# Nanobody variants against a Streptomyces nucleic acid-binding protein

A lone arginine stands among glutamates and alanines on a helical face of the target, a nucleic acid-binding protein from Streptomyces. Every structure here is computed, and each effect on binding reflects how a prediction rates the interface, not a measurement.

Target sequence: MATYDFPQDLRDAQLALHQTRAAYEEYARTLPWSAEPLPGWEAEKQLHSGFRSSKPDSPGYTEEQHAEVARFRAELLELSSTVTTHPFWKQVERGQVVDARMRLKHQHEASEAV

Starting nanobody: QVQLVETGGGLVQPGGSLRLSCTASGYSMSYYSMNWVRQAPGKGLEWLSGISPSGKNFYYVDSVKGRFTISRDNAKNTLYLQMNSLQPDDTAVYFCARLKSMISSLSIGYWGQGTQVTVSS

The two are predicted to dock like this:
């Protein structure tokens, strides 16, 4: 029976990665549908019963929005690197590493779902 | 329970300096971006500065660039703001915050009760 005693700093880093990704997704929902200015289109019935919803013109991101996206991406990269390169993984038996990484990754999902 | 506690505010003359501190408890600050925001009398919240988890990246609103310096000591779970060349317009309550988003649309996750900074002759 494989159980892992993840160090607290690794658990904390994984939680931060999860929460930061969620914050980025929430922020991204406030952005225009495209990062660069693009023309929209009208609603269109496609061949057979297909349908393409309309979109307004996208103004693209403002300078502040580009900066915030860049900050999120940099922060997520930093946190992901901290988790993936943690020394704990060298202590896990080679045949168990994939399972251990999956269990750490999903640990907070089960907790938050409750 | 997550708590953020700001200290170091006070009364200072124009041109003076203060160093604010913010100590976190209930979580490790090390893996989160941290921010300073302020609220001047009768005004809304203004984001001033942010710093990445490792301290490698840091950001400032233009009005404080060159005067304020953000830093962190992750071993002490503490965030700092060194404020130099203070002006009367810097008078405000200063908050340490863990924000979901830094700019234009402040999305507060956790924040403290703040520390008063008053710049007056």

Numbering runs sequentially along each chain, not by an antibody scheme. Each round makes substitutions in the nanobody and compares the variant with the working design, the best so far.

1. What happens on changing tyrosine 31 to arginine, serine 33 to isoleucine and serine 104 to lysine? In CDR1, Tyr31 lies against target Asp12, Ala13, Ala16 and Leu79, and Ser33 hydrogen-bonds to target Glu75; Ser104 in CDR3 has no steady partner. The variant comes out behind in the prediction and cannot be placed reliably. Lost CDR1 contacts may be responsible.

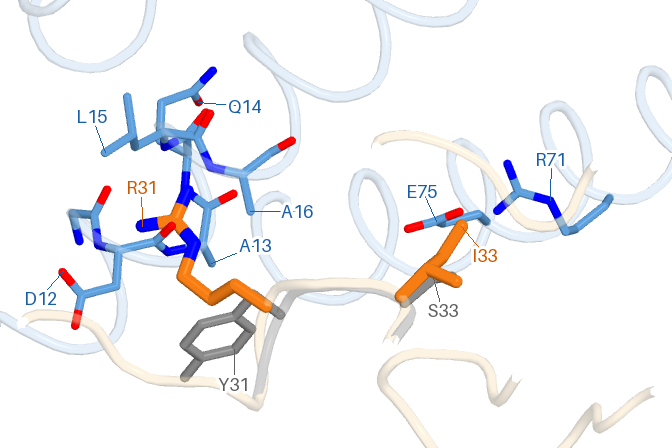
Tyrosine 31 to arginine and serine 33 to isoleucine, overlaid on the earlier pose, with old side chains gray, new ones orange and target residues, including Asp12 and Glu75, blue. Dashes in these pictures mark polar contacts in a single prediction; only those that persist from model to model count as bonds in the text.

2. What about lysine 56 to threonine, lysine 100 to tyrosine and methionine 102 to glycine? Lys56 in CDR2 has no steady contact. In CDR3, Lys100 forms a salt bridge with target Glu26, and Met102 meets target Glu68 and Arg71. The modelled interaction gets weaker, with no dependable pose to show why.

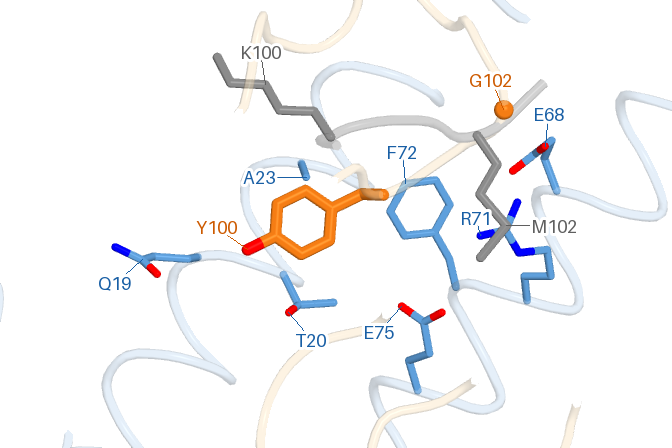
Lysine 100 to tyrosine and methionine 102 to glycine, near target Gln19, Ala23 and Glu68.

3. How does serine 101 to glycine fare? This CDR3 serine hydrogen-bonds to target Glu68. The variant is predicted to bind better and becomes the working design. Gly101 only grazes target Phe72, but binder Pro53, Met102 and Ile103 gain packing against target Leu79, Tyr27 and Arg71, respectively. Binder Lys100 loses its salt bridge and Met102 its former contacts. Glycine's flexibility probably lets the loop resettle.

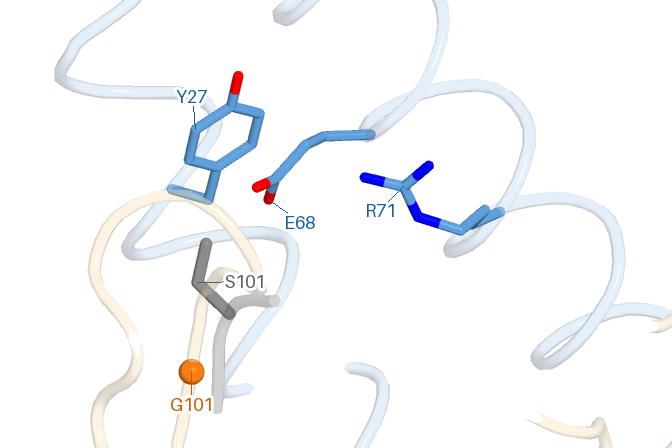
Serine 101 to glycine, with target Tyr27, Glu68 and Arg71.

4. What follows from serine 33 to isoleucine, arginine 98 to threonine and methionine 102 to asparagine? Ser33 bonds to target Glu75, Arg98 in CDR3 brushes target Gln19, and Met102 rests on target Tyr27. Predicted binding is much worse, and the placement is uncertain. Isoleucine's lack of a hydroxyl may contribute.

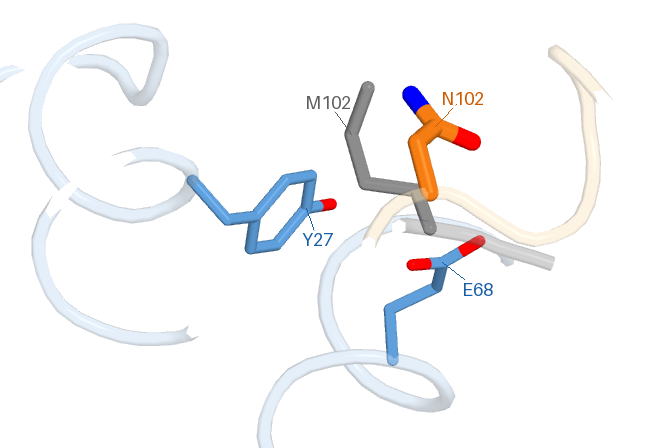
Methionine 102 to asparagine, overlaid on the earlier pose beside target Tyr27 and Glu68.

5. What do isoleucine 103 to proline and isoleucine 108 to glycine do in CDR3? Ile103 leans on target Arg71 and bonds through its backbone to target Glu68; Ile108 has no steady partner. The modelled interaction gets stronger, and both substitutions are kept. Pro103 merely skims Arg71 and Gly108 makes no lasting contact, so the contacts leave the gain unexplained.

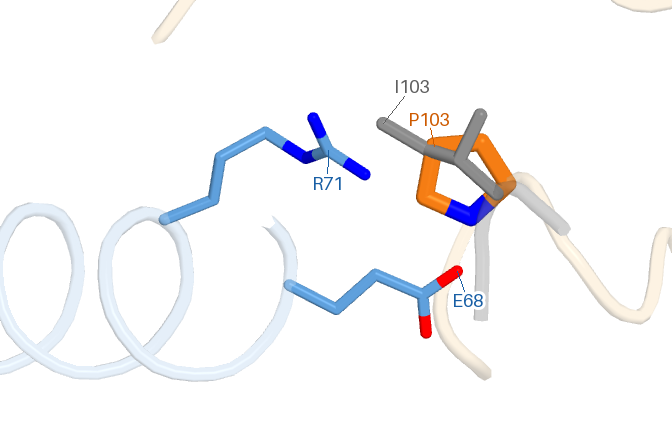
Isoleucine 103 to proline, beside target Glu68 and Arg71.

6. How do tyrosine 31 to threonine, lysine 56 to asparagine and tyrosine 59 to aspartate compare? Tyr31 covers target Asp12 and Ala13, Lys56 grazes target Glu78, and Tyr59 in CDR2 lies against target Arg71. This variant falls far behind in the prediction, without a reliable pose. Losing aromatic packing and adding negative charge near an acidic surface could both hurt.

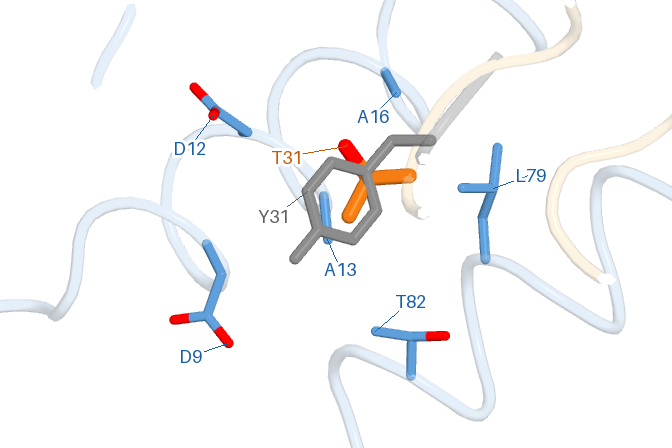
Tyrosine 31 to threonine, near target Asp12, Ala13 and Ala16.

7. What comes of serine 33 to phenylalanine with serine 52 to aspartate? Ser33 hydrogen-bonds to target Glu75, and Ser52 in CDR2 to target Glu78. The pair is predicted to bind much worse, and no clear pose emerges. Neither new side chain ordinarily donates a hydrogen bond, and aspartate probably repels the glutamate.

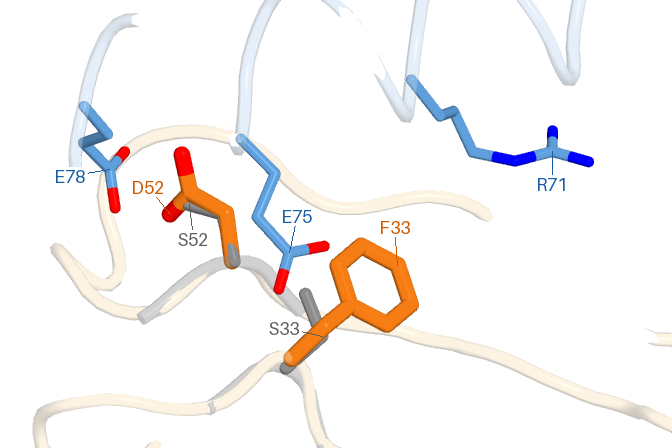
Serine 33 to phenylalanine and serine 52 to aspartate, overlaid on the earlier pose near target Glu75 and Glu78.

8. What does proline 53 to histidine do alone? This CDR2 proline sits against target Glu75 and Leu79. The modelled interaction gets much weaker. His53 keeps those partners and adds hydrogen bonds to Glu75, but binder Ser52 and the Ser54 backbone lose theirs to target Glu78. The larger ring may displace the loop.

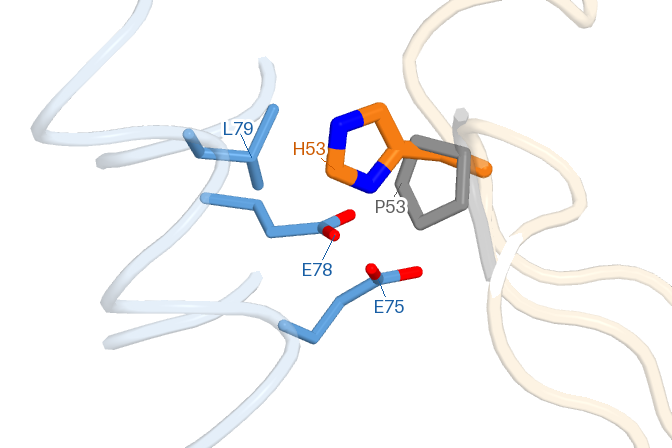
Proline 53 to histidine, with target Glu75, Glu78 and Leu79.

9. And tyrosine 31 to glycine? The tyrosine covers target Asp12 and Ala13. Without it, the design comes out far behind in the prediction and has no trustworthy placement. This single substitution suggests that the ring's packing matters, although glycine may also loosen CDR1.

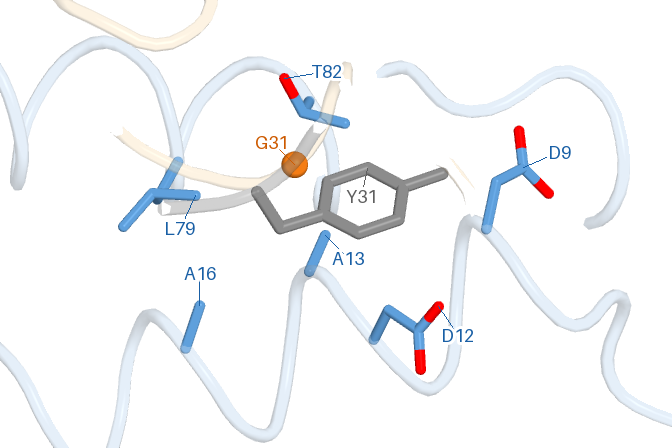
Tyrosine 31 to glycine, near target Asp12, Ala13 and Leu79.

10. What results from proline 53 to asparagine with serine 54 to tyrosine? Pro53 touches target Glu75 and Leu79, while Ser54 hydrogen-bonds to target Glu78. Predicted binding is about level, so the working design stays. Asn53 bonds to the Glu75 backbone, Tyr54 lies over Glu78 and Leu79 and bonds to target Thr82, and binder Lys56 pairs with Glu78. These gains may offset the hydrogen bonds lost from binder Ser33, Ser52 and Ser54.

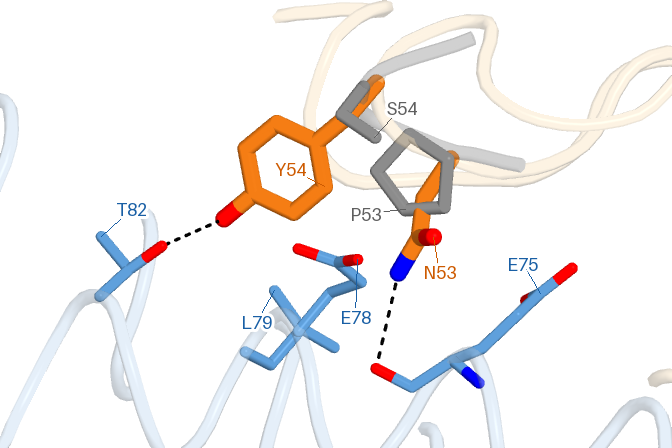
Proline 53 to asparagine and serine 54 to tyrosine, with target Glu75, Glu78, Leu79 and Thr82.

11. How about tyrosine 32 to asparagine, serine 54 to lysine and serine 104 to tyrosine? Tyr32 in CDR1 rests on target Ala16 and bonds to target Gln19; Ser54 bonds to target Glu78; Ser104 now meets target Glu64 and Glu68. The variant is predicted to bind far worse. Its pose is uncertain, and with every binding loop altered, no single cause stands out.

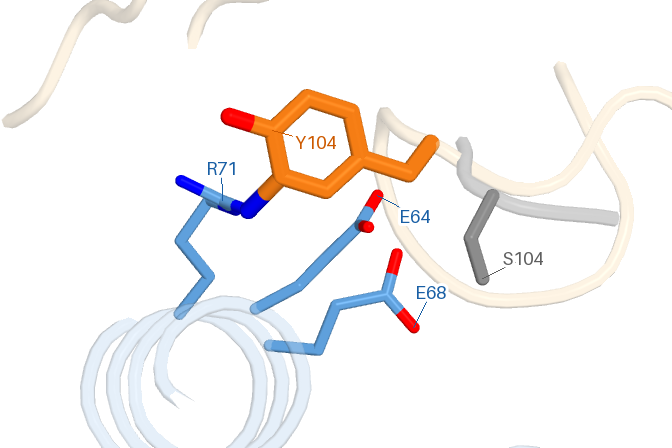
Serine 104 to tyrosine, near target Glu64, Glu68 and Arg71.

12. What is the effect of phenylalanine 58 to threonine? This CDR2 residue has no steady target contact. The modelled interaction is essentially unchanged, and the substitution is not kept. Thr58 also lacks a partner, which probably explains the tolerance, though binder Ser104 loses its packing against target Glu64.

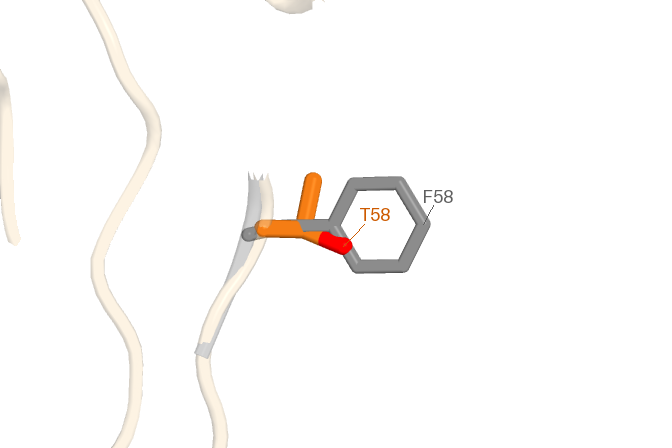
Phenylalanine 58 to threonine, with no target residue close enough to draw.

13. Where do tyrosine 31 to arginine, serine 33 to arginine and serine 104 to glycine lead? Tyr31 touches target Asp12 and Ala13, Ser33 target Glu75, and Ser104 target Glu64 and Glu68. The prediction puts this variant far behind, with no settled pose. Positive charge apparently cannot replace a close fit, even on an acidic surface.

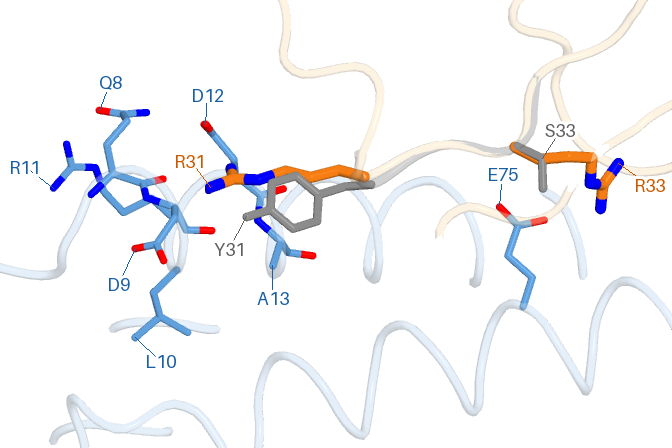
Tyrosine 31 to arginine and serine 33 to arginine, overlaid on the earlier pose near target Asp12 and Glu75.

14. What happens with tyrosine 32 to alanine and proline 53 to glycine? Tyr32 contacts target Ala16 and Gln19, and Pro53 target Glu75 and Leu79. The modelled interaction weakens greatly, leaving the placement unresolved. Both substitutions remove packing surface, so either could be responsible.

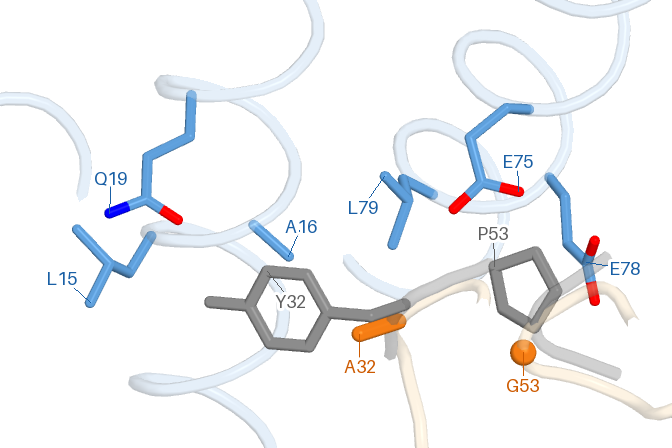
Tyrosine 32 to alanine and proline 53 to glycine, with target Ala16, Gln19, Glu75 and Leu79.

15. How do tyrosine 31 to isoleucine, tyrosine 32 to lysine and methionine 102 to lysine fare? The tyrosines span target Asp12, Ala13, Ala16 and Gln19, while Met102 now lies against target Glu68. Much worse binding is predicted. No firm pose emerges, but losing both CDR1 rings is a plausible cause.

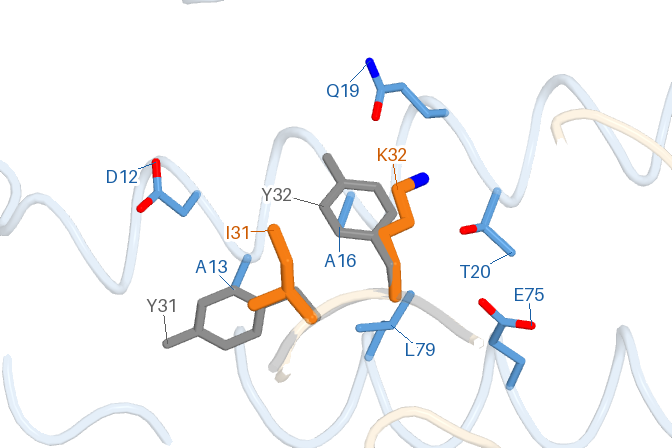
Tyrosine 31 to isoleucine and tyrosine 32 to lysine, overlaid on the earlier pose near target Asp12, Ala16 and Gln19.

16. What about tyrosine 31 to valine, lysine 56 to asparagine and methionine 102 to arginine? Tyr31 covers target Asp12 and Ala13, Lys56 brushes target Glu78, and Met102 meets target Glu68. The variant comes out far behind in the prediction. The new residues keep those partners, Val31 adds target Ala16, and Arg102 adds target Tyr27 and Phe72. Binder Pro53 loses target Leu79, but the contacts hardly explain so large a drop.

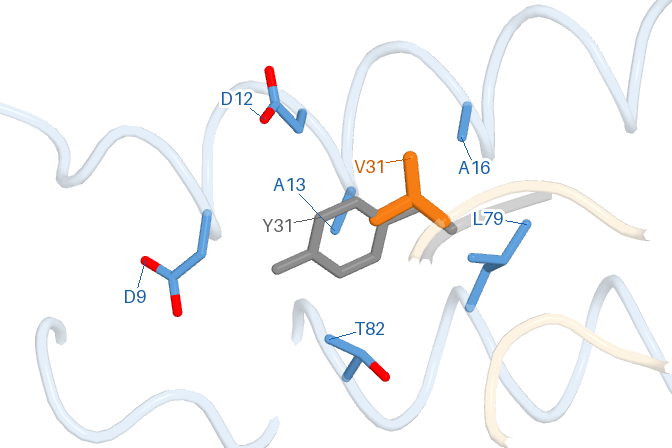
Tyrosine 31 to valine, with target Asp12, Ala13 and Ala16.

17. What comes of lysine 56 to threonine, lysine 100 to histidine and methionine 102 to glycine? Lys56 skims target Glu78, Lys100 grazes target Ala23 and Glu26, and Met102 rests on target Glu68. The variant comes out ahead in the prediction and becomes the working design. Thr56 hydrogen-bonds to Glu78, His100 settles against target Gln19 and Ala23, and the Gly102 backbone bonds to Glu68. Binder Ser104 gains packing against target Tyr27 and Glu68. Round 2 shares two of these substitutions, so the difference may lie in histidine versus tyrosine or in the intervening CDR3 changes.

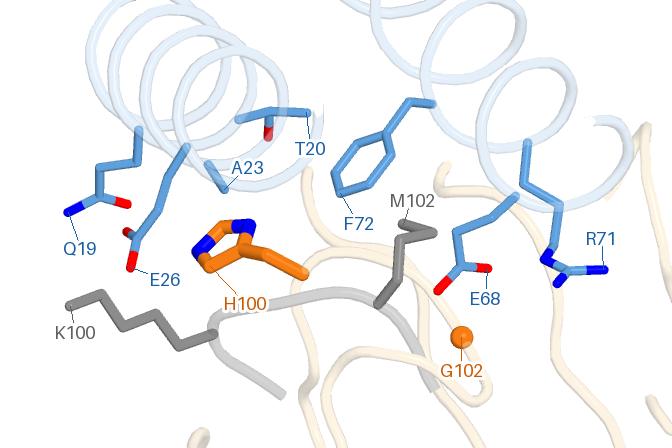
Lysine 100 to histidine and methionine 102 to glycine, near target Gln19, Ala23 and Glu68.

18. What does asparagine 57 to glutamine do? This CDR2 asparagine hydrogen-bonds to target Glu78. The modelled interaction gets much weaker. Gln57 only brushes target Ala74, while binder Ser52, Pro53 and His100 lose contacts with target Glu78, Leu79 and Gln19, respectively. The extra methylene probably carries the amide out of bonding position and disturbs the wider fit.

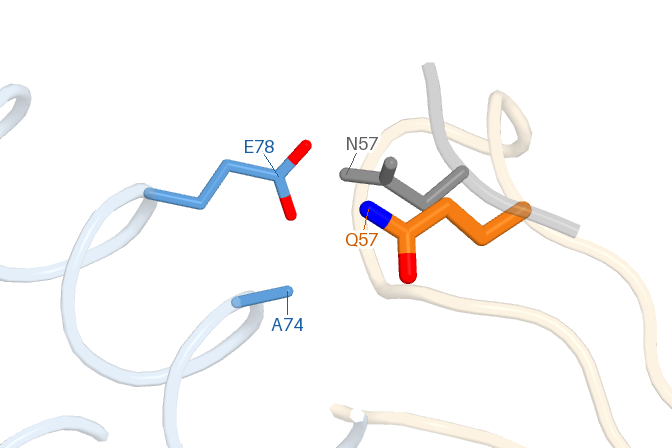
Asparagine 57 to glutamine, beside target Ala74 and Glu78.

The best design in the series comes from round 17 and is predicted to bind far better than the start. It carries Thr56, His100, Gly101, Gly102, Pro103 and Gly108.

Final nanobody: QVQLVETGGGLVQPGGSLRLSCTASGYSMSYYSMNWVRQAPGKGLEWLSGISPSGTNFYYVDSVKGRFTISRDNAKNTLYLQMNSLQPDDTAVYFCARLHGGPSSLSGGYWGQGTQVTVSS

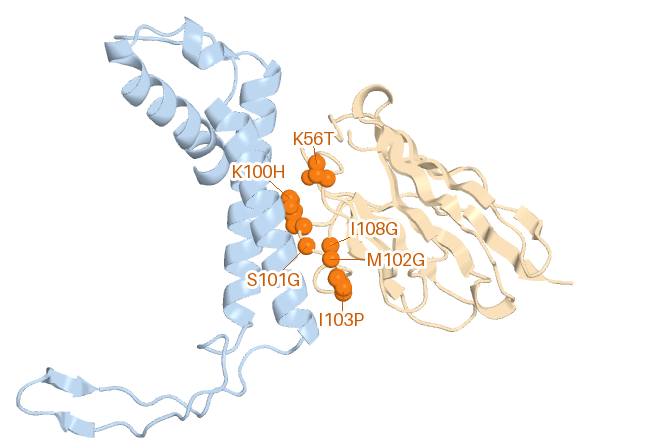
The whole final complex, with the target pale blue, the binder pale orange and side chains that differ from the start as orange spheres.

The predictions favor aromatic packing and short hydrogen-bond donors against this target. In CDR1, that means Tyr31 over target Asp12 and Ala13, Tyr32 against target Ala16 and Gln19, and Ser33 at target Glu75. In CDR2, Ser52, Ser54, Thr56 and Asn57 surround target Glu78, compact Pro53 meets target Glu75 and Leu79, and Tyr59 covers target Arg71. In CDR3, they favor His100 against target Gln19 and Ala23, glycine at 101, and Gly102 and Ser104 bonding to target Glu68. Single substitutions support the choices at binder positions 31, 53, 57 and 101; the rest depend on contacts and combined changes.

The predictions argue against removing the CDR1 rings, putting bulky residues at binder position 33, placing histidine at 53 or lengthening Asn57. Every variant that introduces a lysine or arginine also falls behind, though always alongside other substitutions, which suggests that fit deserves attention before charge.